User: How does this nanobody sit on its target, a bacterial HicA family toxin from a type II toxin-antitoxin system?

Target: MGKFENLLDKILRGLADNNIDFQELCRLLVRFGFDERIKGSHHIFSKEGVEEIINLQSASAGKAKGYQVKQVRSIILKYRLLSPKENE

Starting nanobody: ELQLVESGGGLVQAGGSLTVSCAASGSTDNIQQMGWSRQAPGKERELVAEINADGDTDYADTVKGRFTISRDNAKNTLYLQMNSLKPEDTAMYYCAAWVSNYAVRDIDEYWGQGTQVTVSG

Backbone model:
């Protein structure tokens, strides 16, 4: 099981939302086919077919903010983003 | 499109309390997040507190336990209650909003003019 699948499982289980690495969360969204734009400290993610526009900013110590991990989990489940774009 | 107007700044003694307000008007339907940032002379602007549409909050470590962000959606007004103020809290306080722009799949960033908070001590 690779790093991406391990991180996705950790996010989906919802038991460690305050211990998700910010940069790894950003890479996960890119692996799901989101386009990333960086505006200052904000990382903005959008994807065709996904209504929400995701706006992330790191918490201290390079961690993602727990409520933003929860938002990402909700979007993954809502749109069933279980396969990375590269699986073609 | 969106306008933000801060009020409530002023001079306060160390240990005192102050509430600043930010009235949002115009296109308020797509606000995903609002917050307060501050800038002291010679320093970079720093995020102080934020609140999203669901009511989730986050605070800078320097203000945790002393500041409370809140929002009245009916009035489109953002508040920052500041307690136990210190001289280090002296800054221009800016209201900010991050608004979804679905036409270009982006986030638009809006700022108010700022309200000065001065803590003497």
């Amino acid at each position: 099981m690779g790093k991406f699948e391990n991180l996705l499982d950790k996010i989906l289980r919802g038991l460690a939302d305050n211990n998700i690495d910010f940069q790894e969360l950003c890479r996960l969204l890119v692996r799901f086919g989101f386009d990333e734009r960086i505006k200052g400290s904000h990382h903005i993610f959008s994807k065709e077919g996904v209504e929400e526009i995701i706006n992330l900013q790191s918490a201290s110590a390079g961690k993602a903010k727990g409520y933003q991990v929860k938002q990402v989990r909700s979007i993954i489940l809502k749109y069933r983003l279980l396969s990375p774009k590269e699986n073609e | 499109e969106l306008q933000l107007v801060e009020s409530g700044g002023g001079l306060v003694q160390a240990g005192g309390s102050l509430t600043v307000s930010c009235a949002a008007s115009g296109s308020t339907d797509n606000i995903q997040q609002m917050g307060w940032s501050r800038q002291a002379p010679g320093k970079e602007r720093e995020l102080v507190a934020e609140i999203n549409a669901d009511g989730d909050t986050d605070y800078a470590d320097t203000v945790k336990g002393r500041f409370t962000i809140s929002r009245d959606n009916a009035k489109n007004t953002l508040y920052l209650q500041m307690n136990s103020l210190k001289p280090e809290d002296t800054a221009m306080y800016y209201c900010a909003a991050w608004v979804s722009n679905y036409a270009v799949r982006d986030i638009d960033e809006y700022w108010g003019q700022g309200t000065q908070v001065t803590v003497s001590g």

Expert: Its CDR2 gathers around target Tyr67, with binder Glu50 and Asp58 forming salt bridges to target Lys65. In CDR1, Gln32 hydrogen-bonds to the target's Asn55 and Ile53 backbone. CDR3 covers target His42, Ile44 and Ile53, while its Asp106 pairs with target Arg37 and Lys39.

Structures and outcomes here are computed rather than measured, each effect coming from a comparison of predicted interfaces. Numbering is sequential along each chain, not an antibody scheme. Each step mutates the best binder so far, called the template.

User: Does leucine in place of Asp56, with tyrosine in place of Asp106, favour binding or disfavour it?

Expert: It is predicted to disfavour it. Leu56 rests on target Tyr67 as the aspartate does. Tyr106 lies against target Arg37, Lys39 and Ile44 but forfeits the salt bridges, and binder Ile107 loses its backbone hydrogen bond to target Lys39. The missing charge is a plausible cause.

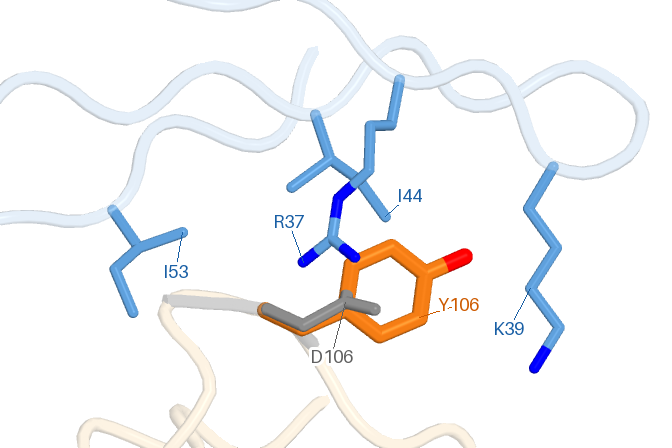
Tyrosine in place of Asp106 near target Arg37, Lys39 and Ile44, with the old side chain gray, the new orange and target residues blue. Dashes in these pictures mark polar contacts in a single prediction; the text goes by what most predictions agree on, which may be fewer bonds.

User: What is the expected outcome of leucine in place of Asn101, again with tyrosine in place of Asp106?

Expert: Binding is likely impaired relative to the template. Binder position 101 only grazes target Ile53 either way, while the same salt bridges and backbone bond disappear. Two setbacks sharing Tyr106 suggest that this basic patch prefers an acid to an aromatic ring.

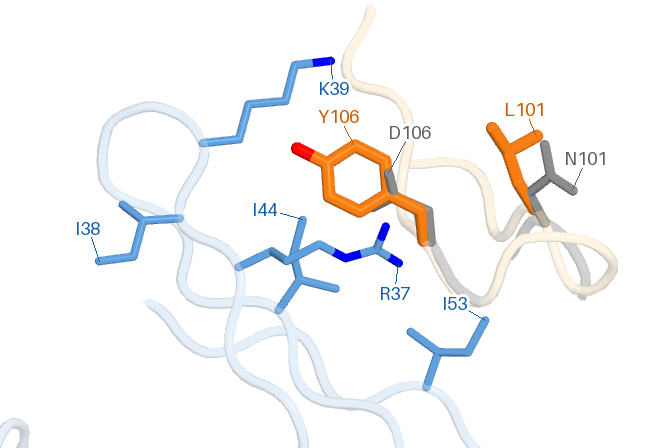
Tyrosine in place of Asp106 and leucine in place of Asn101, with target Arg37, Lys39 and Ile53.

User: How would proline in place of Gln33 and aspartate in place of Asn101 change the interaction?

Expert: They would be expected to weaken it. Both positions remain marginal contacts, but binder Gln32 loses its hydrogen bond to the target Ile53 backbone, even as binder Arg105 gains one to the target Lys47 backbone. Proline's rigid ring may displace its neighbour, though the pairing leaves that uncertain.

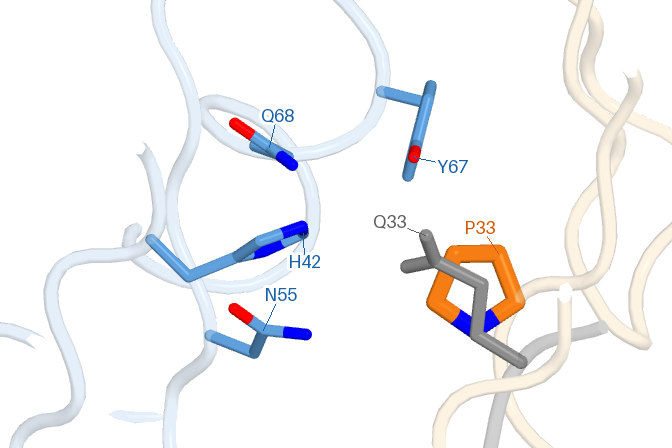
Proline in place of Gln33, with target His42, Asn55, Tyr67 and Gln68.

User: With leucine in place of Gln33, does the nanobody hold on as well as before?

Expert: Yes, and even better in the prediction, so this becomes the template. Like glutamine, leucine only brushes target His42, Asn55 and Tyr67, and it no longer reaches target Gln68. A nonpolar side chain may suit the aromatic surroundings, but no new contact explains the gain.

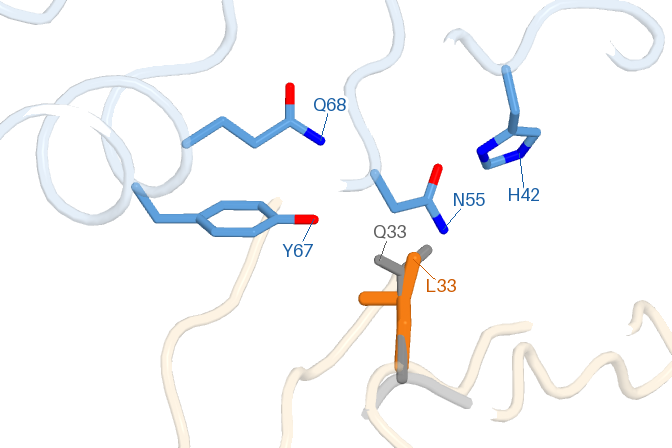
Leucine in place of Gln33, with target His42, Asn55, Tyr67 and Gln68.

User: Do aspartate in place of Trp98 and lysine in place of Arg105 favour binding or disfavour it?

Expert: They disfavour it, as modelled. Trp98 packs against and hydrogen-bonds to target His42, whereas aspartate bonds to target Asn55 instead. Lys105 stays on target Ser46 but trades contact with target Glu48 for a hydrogen bond to the target Lys47 backbone. Losing the broad indole surface may be the greater cost.

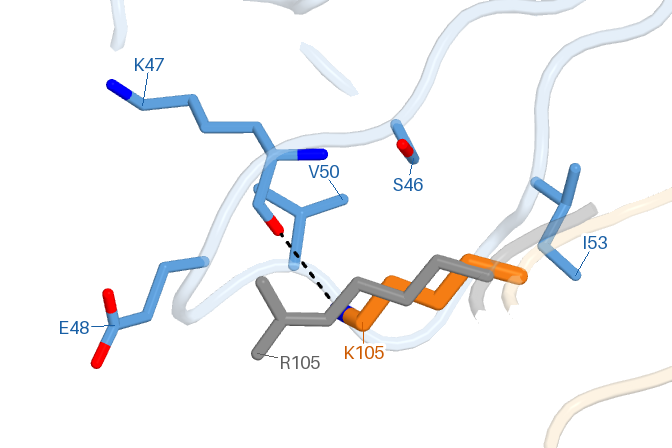
Lysine in place of Arg105, with target Ser46, Lys47 and Glu48.

User: What should I expect from aspartate in place of Leu33 and valine in place of Glu50?

Expert: Binding is likely to be greatly impaired. Valine still touches target Tyr67 but cannot make glutamate's hydrogen bond to it, or the salt bridge to target Lys65. Asp33 picks up a bond to that tyrosine, yet binder Gln32 loses its bond to target Asn55. The relocated acid apparently cannot restore the polar network.

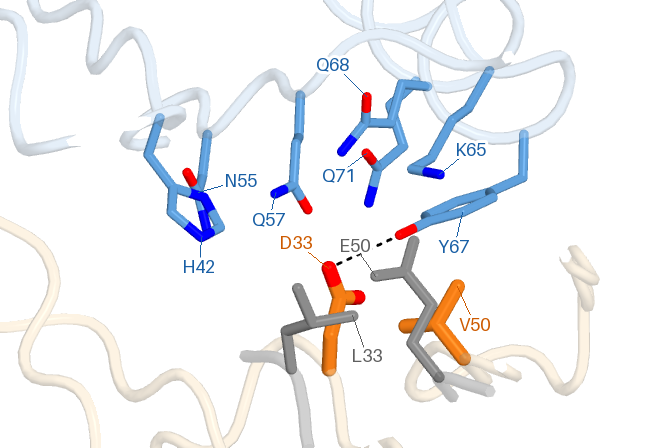
Valine in place of Glu50 and aspartate in place of Leu33, with target Asn55, Lys65 and Tyr67.

User: How would methionine in place of Asp58 change the interaction?

Expert: It likely wouldn't change it, so the template stays. In this template Asp58 lies against target Lys65 and Tyr67 without a salt bridge, and methionine does the same. The charge here seems dispensable.

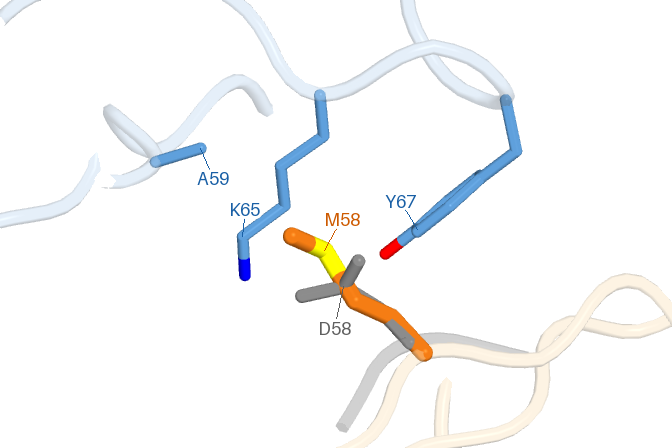
Methionine in place of Asp58, with target Ala59, Lys65 and Tyr67.

User: Does a variant with asparagine in place of Ser100 and valine in place of Ile107 hold on as well?

Expert: Yes, it is predicted to hold better, and both mutations join the template. Binder position 100 still just skims target Ile53. The smaller valine keeps the hydrophobic contact with target Ile44 and Ile53 and the backbone bond to target Lys39. These unchanged contacts do not reveal which mutation helps, or why.

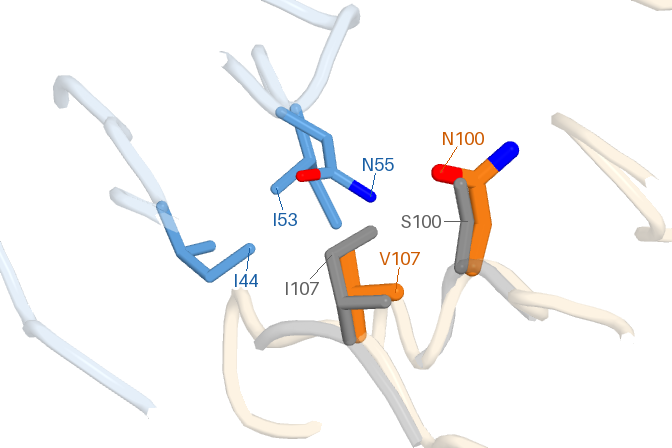
Valine in place of Ile107 and asparagine in place of Ser100, with target Ile44, Ile53 and Asn55.

User: Is binding favoured or disfavoured by phenylalanine in place of Leu33 and lysine in place of Asp106?

Expert: Strongly disfavoured, by prediction. Phe33 settles against target Asn55 and Tyr67, but Lys106 abandons target Arg37 and Lys39 and merely grazes target Ile53. Repulsion between like charges is a reasonable explanation, although the bulkier ring could contribute.

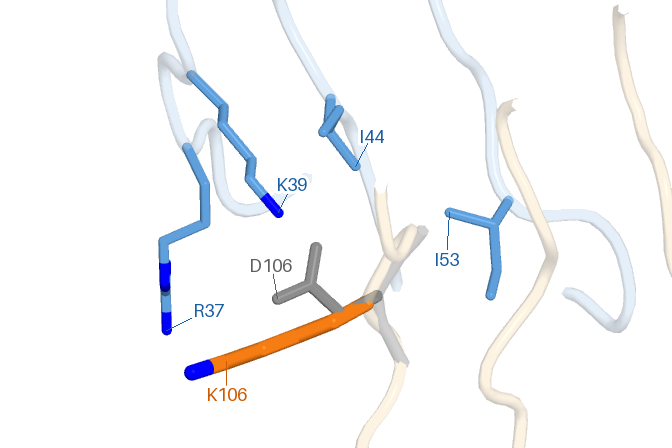
Lysine in place of Asp106, with target Arg37, Lys39 and Ile53.

User: What is the expected result of tryptophan in place of Asn52 and glutamine in place of Asp58?

Expert: Binding is likely much poorer than the template's. Trp52 adds contact with target Asn55 and a hydrogen bond to target Tyr67, while Gln58 lets go of target Lys65. Binder Glu50 stops packing against target Lys65 and Tyr67, and binder Asp56 loses a salt bridge to target Lys70. The large ring may gain its contacts at its neighbours' expense.

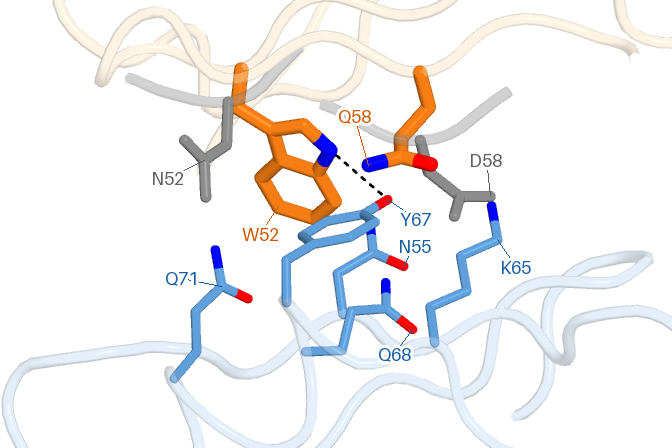
Tryptophan in place of Asn52 and glutamine in place of Asp58, with target Asn55, Lys65 and Tyr67.

User: How would isoleucine in place of Thr57 and lysine in place of Arg105 affect the interaction?

Expert: They likely wouldn't change it, and neither is kept. Binder position 57 stays at the fringe of target Tyr67, Lys105 retains target Ser46 but not Glu48, and CDR2 sheds some packing. Lysine's apparent tolerance here points to the removal of binder Trp98 as the trouble in the earlier pair.

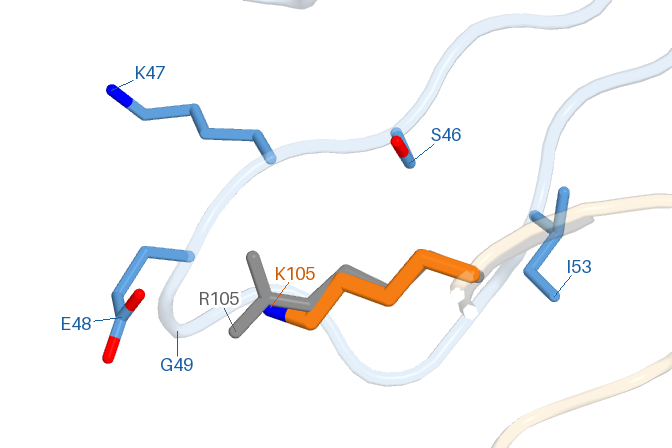
Lysine in place of Arg105, with target Ser46, Glu48 and Ile53.

User: With serine in place of Asn52 and tyrosine in place of Asp58, does it still hold on as well?

Expert: Yes, and better still as computed, making this the template. Serine eases away from target Tyr67, while Tyr58 keeps contact with target Lys65 and Tyr67 and extends to target Ala59. A small residue near a broad ring may fit this surface well, but neither mutation can take the credit alone.

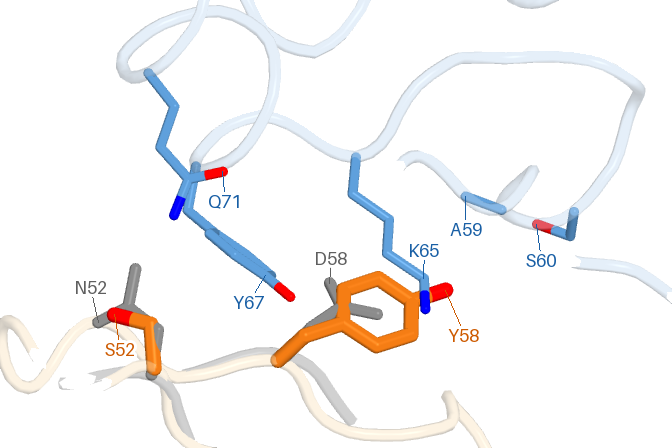
Tyrosine in place of Asp58 and serine in place of Asn52, with target Ala59, Lys65 and Tyr67.

User: Do valine in place of Ser52 and tyrosine in place of Asn101 favour binding or disfavour it?

Expert: They are predicted to disfavour it heavily. Valine rests against target Tyr67, which serine only brushes, and Tyr101 loses the faint contact with target Ile53. A branched side chain might crowd the target tyrosine, but the contacts hardly account for so large a drop.

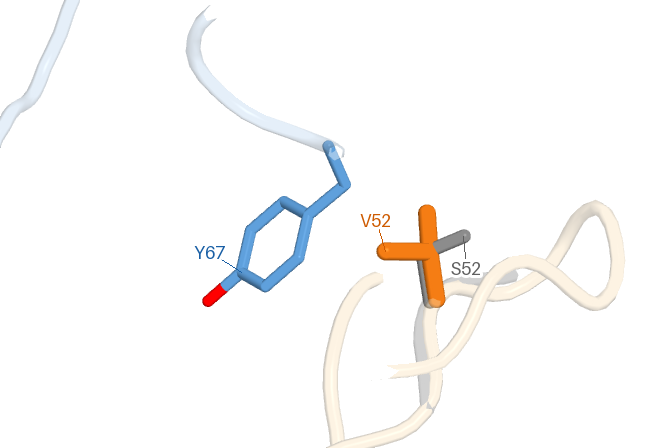
Valine in place of Ser52 beside target Tyr67, with the old binder laid onto the new pose.

User: What binding outcome is expected with aspartate in place of Glu50?

Expert: Likely comparable to the template, which keeps glutamate. The shorter acid gives up packing against target Lys65 but preserves that salt bridge and the hydrogen bond to target Tyr67. The carboxylate seems to matter more than chain length.

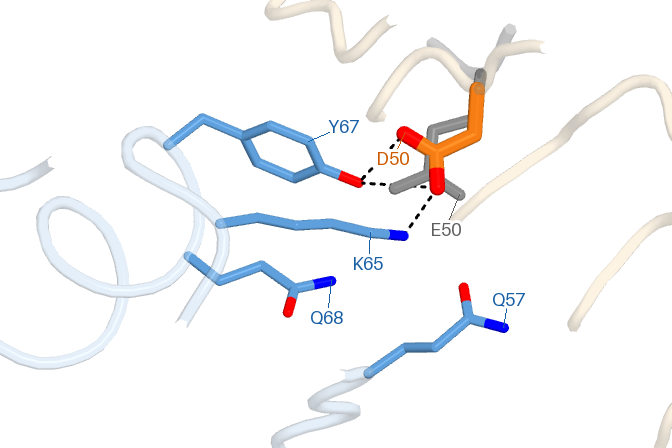
Aspartate in place of Glu50, with target Lys65 and Tyr67.

User: How would leucine in place of Gln32 and threonine in place of Glu109 change the interaction?

Expert: They would weaken it sharply, according to the prediction. Leucine lacks glutamine's amide, and the hydrogen bonds to the target's Asn55 and Ile53 backbone vanish. Thr109 loses only a glancing contact with target His42, so Leu32 is the likelier cause.

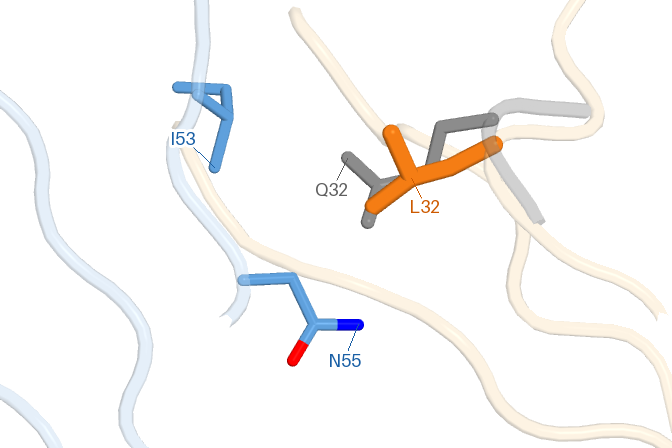
Leucine in place of Gln32, with target Ile53 and Asn55.

User: Does the variant with tyrosine in place of Asp56 hold on as well as before?

Expert: Yes, just as well in the prediction, and the template is unchanged. Tyrosine stays against target Tyr67 and replaces the salt bridge to target Lys70 with packing. The added surface may offset the lost charge pair.

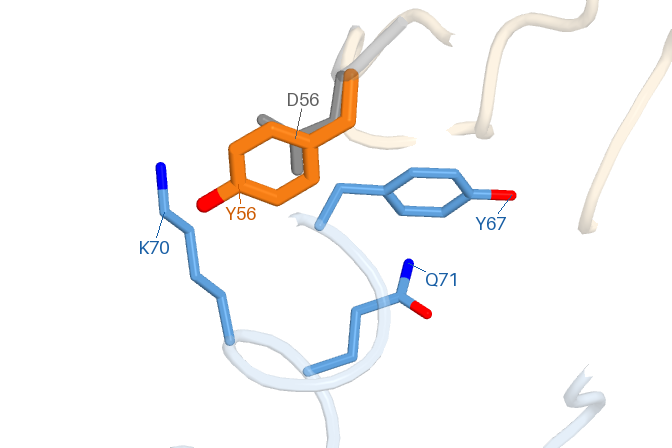
Tyrosine in place of Asp56, with target Tyr67, Lys70 and Gln71.

User: Do lysine in place of Ser52 and asparagine in place of Asp108 favour binding or disfavour it?

Expert: They are expected to disfavour it. Lys52 leans on target Tyr67, and Asn108 grazes target Lys39 where aspartate has no steady contact. Both make the binder more positive near a lysine-rich surface, which may hurt, as may the extra bulk at position 52.

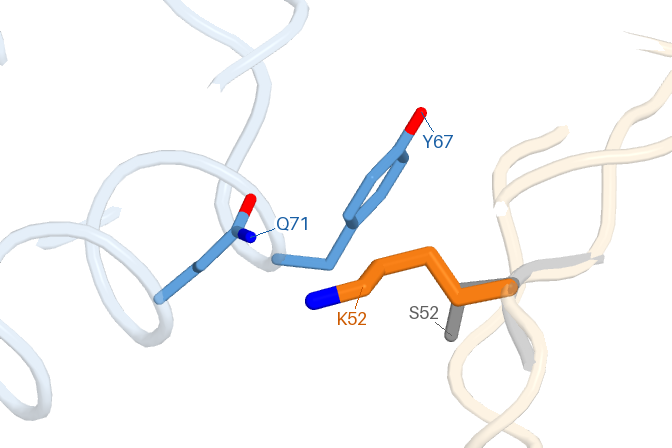
Lysine in place of Ser52, with target Tyr67 and Gln71.

User: Which design is best overall?

Expert: The template carrying Leu33, Ser52, Tyr58, Asn100 and Val107. Its predicted binding is far better than the starting design's, and its interface is modelled with confidence.

Final nanobody: ELQLVESGGGLVQAGGSLTVSCAASGSTDNIQLMGWSRQAPGKERELVAEISADGDTYYADTVKGRFTISRDNAKNTLYLQMNSLKPEDTAMYYCAAWVNNYAVRDVDEYWGQGTQVTVSG

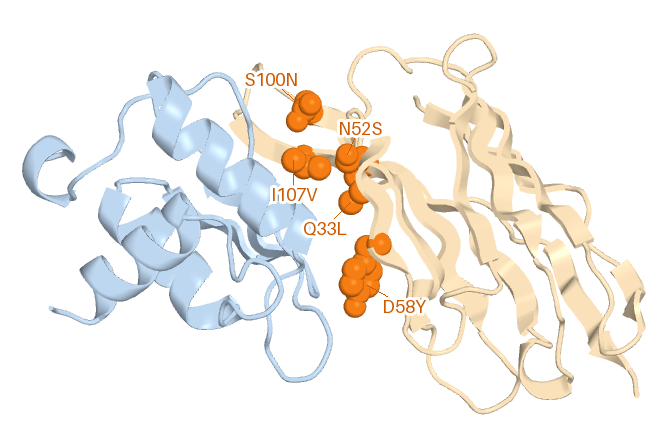
The final complex, with the target pale blue, the binder pale orange and side chains that differ from the start as orange spheres.

User: What does this target want from a binder?

Expert: The predictions favour acids facing its basic residues: binder Asp106 for target Arg37 and Lys39, and glutamate or aspartate at binder position 50 for target Lys65 and Tyr67. They also favour binder Gln32's amide against the target's Asn55 and Ile53 backbone.

Packing comes from binder Trp98 on target His42, binder Tyr102 on target Ile53, and binder Val107 on target Ile44 and Ile53. Around target Tyr67, the preferred binder combination is leucine at 33, a small serine at 52 and tyrosine at 58. Binder positions 56, 57 and 105 tolerate the occasional substitution.

The predictions argue against removing the acids at binder positions 50 and 106, replacing Gln32 or Trp98, enlarging residue 52, or putting proline at 33. Those cautions rest on paired mutations, so each remains an inference.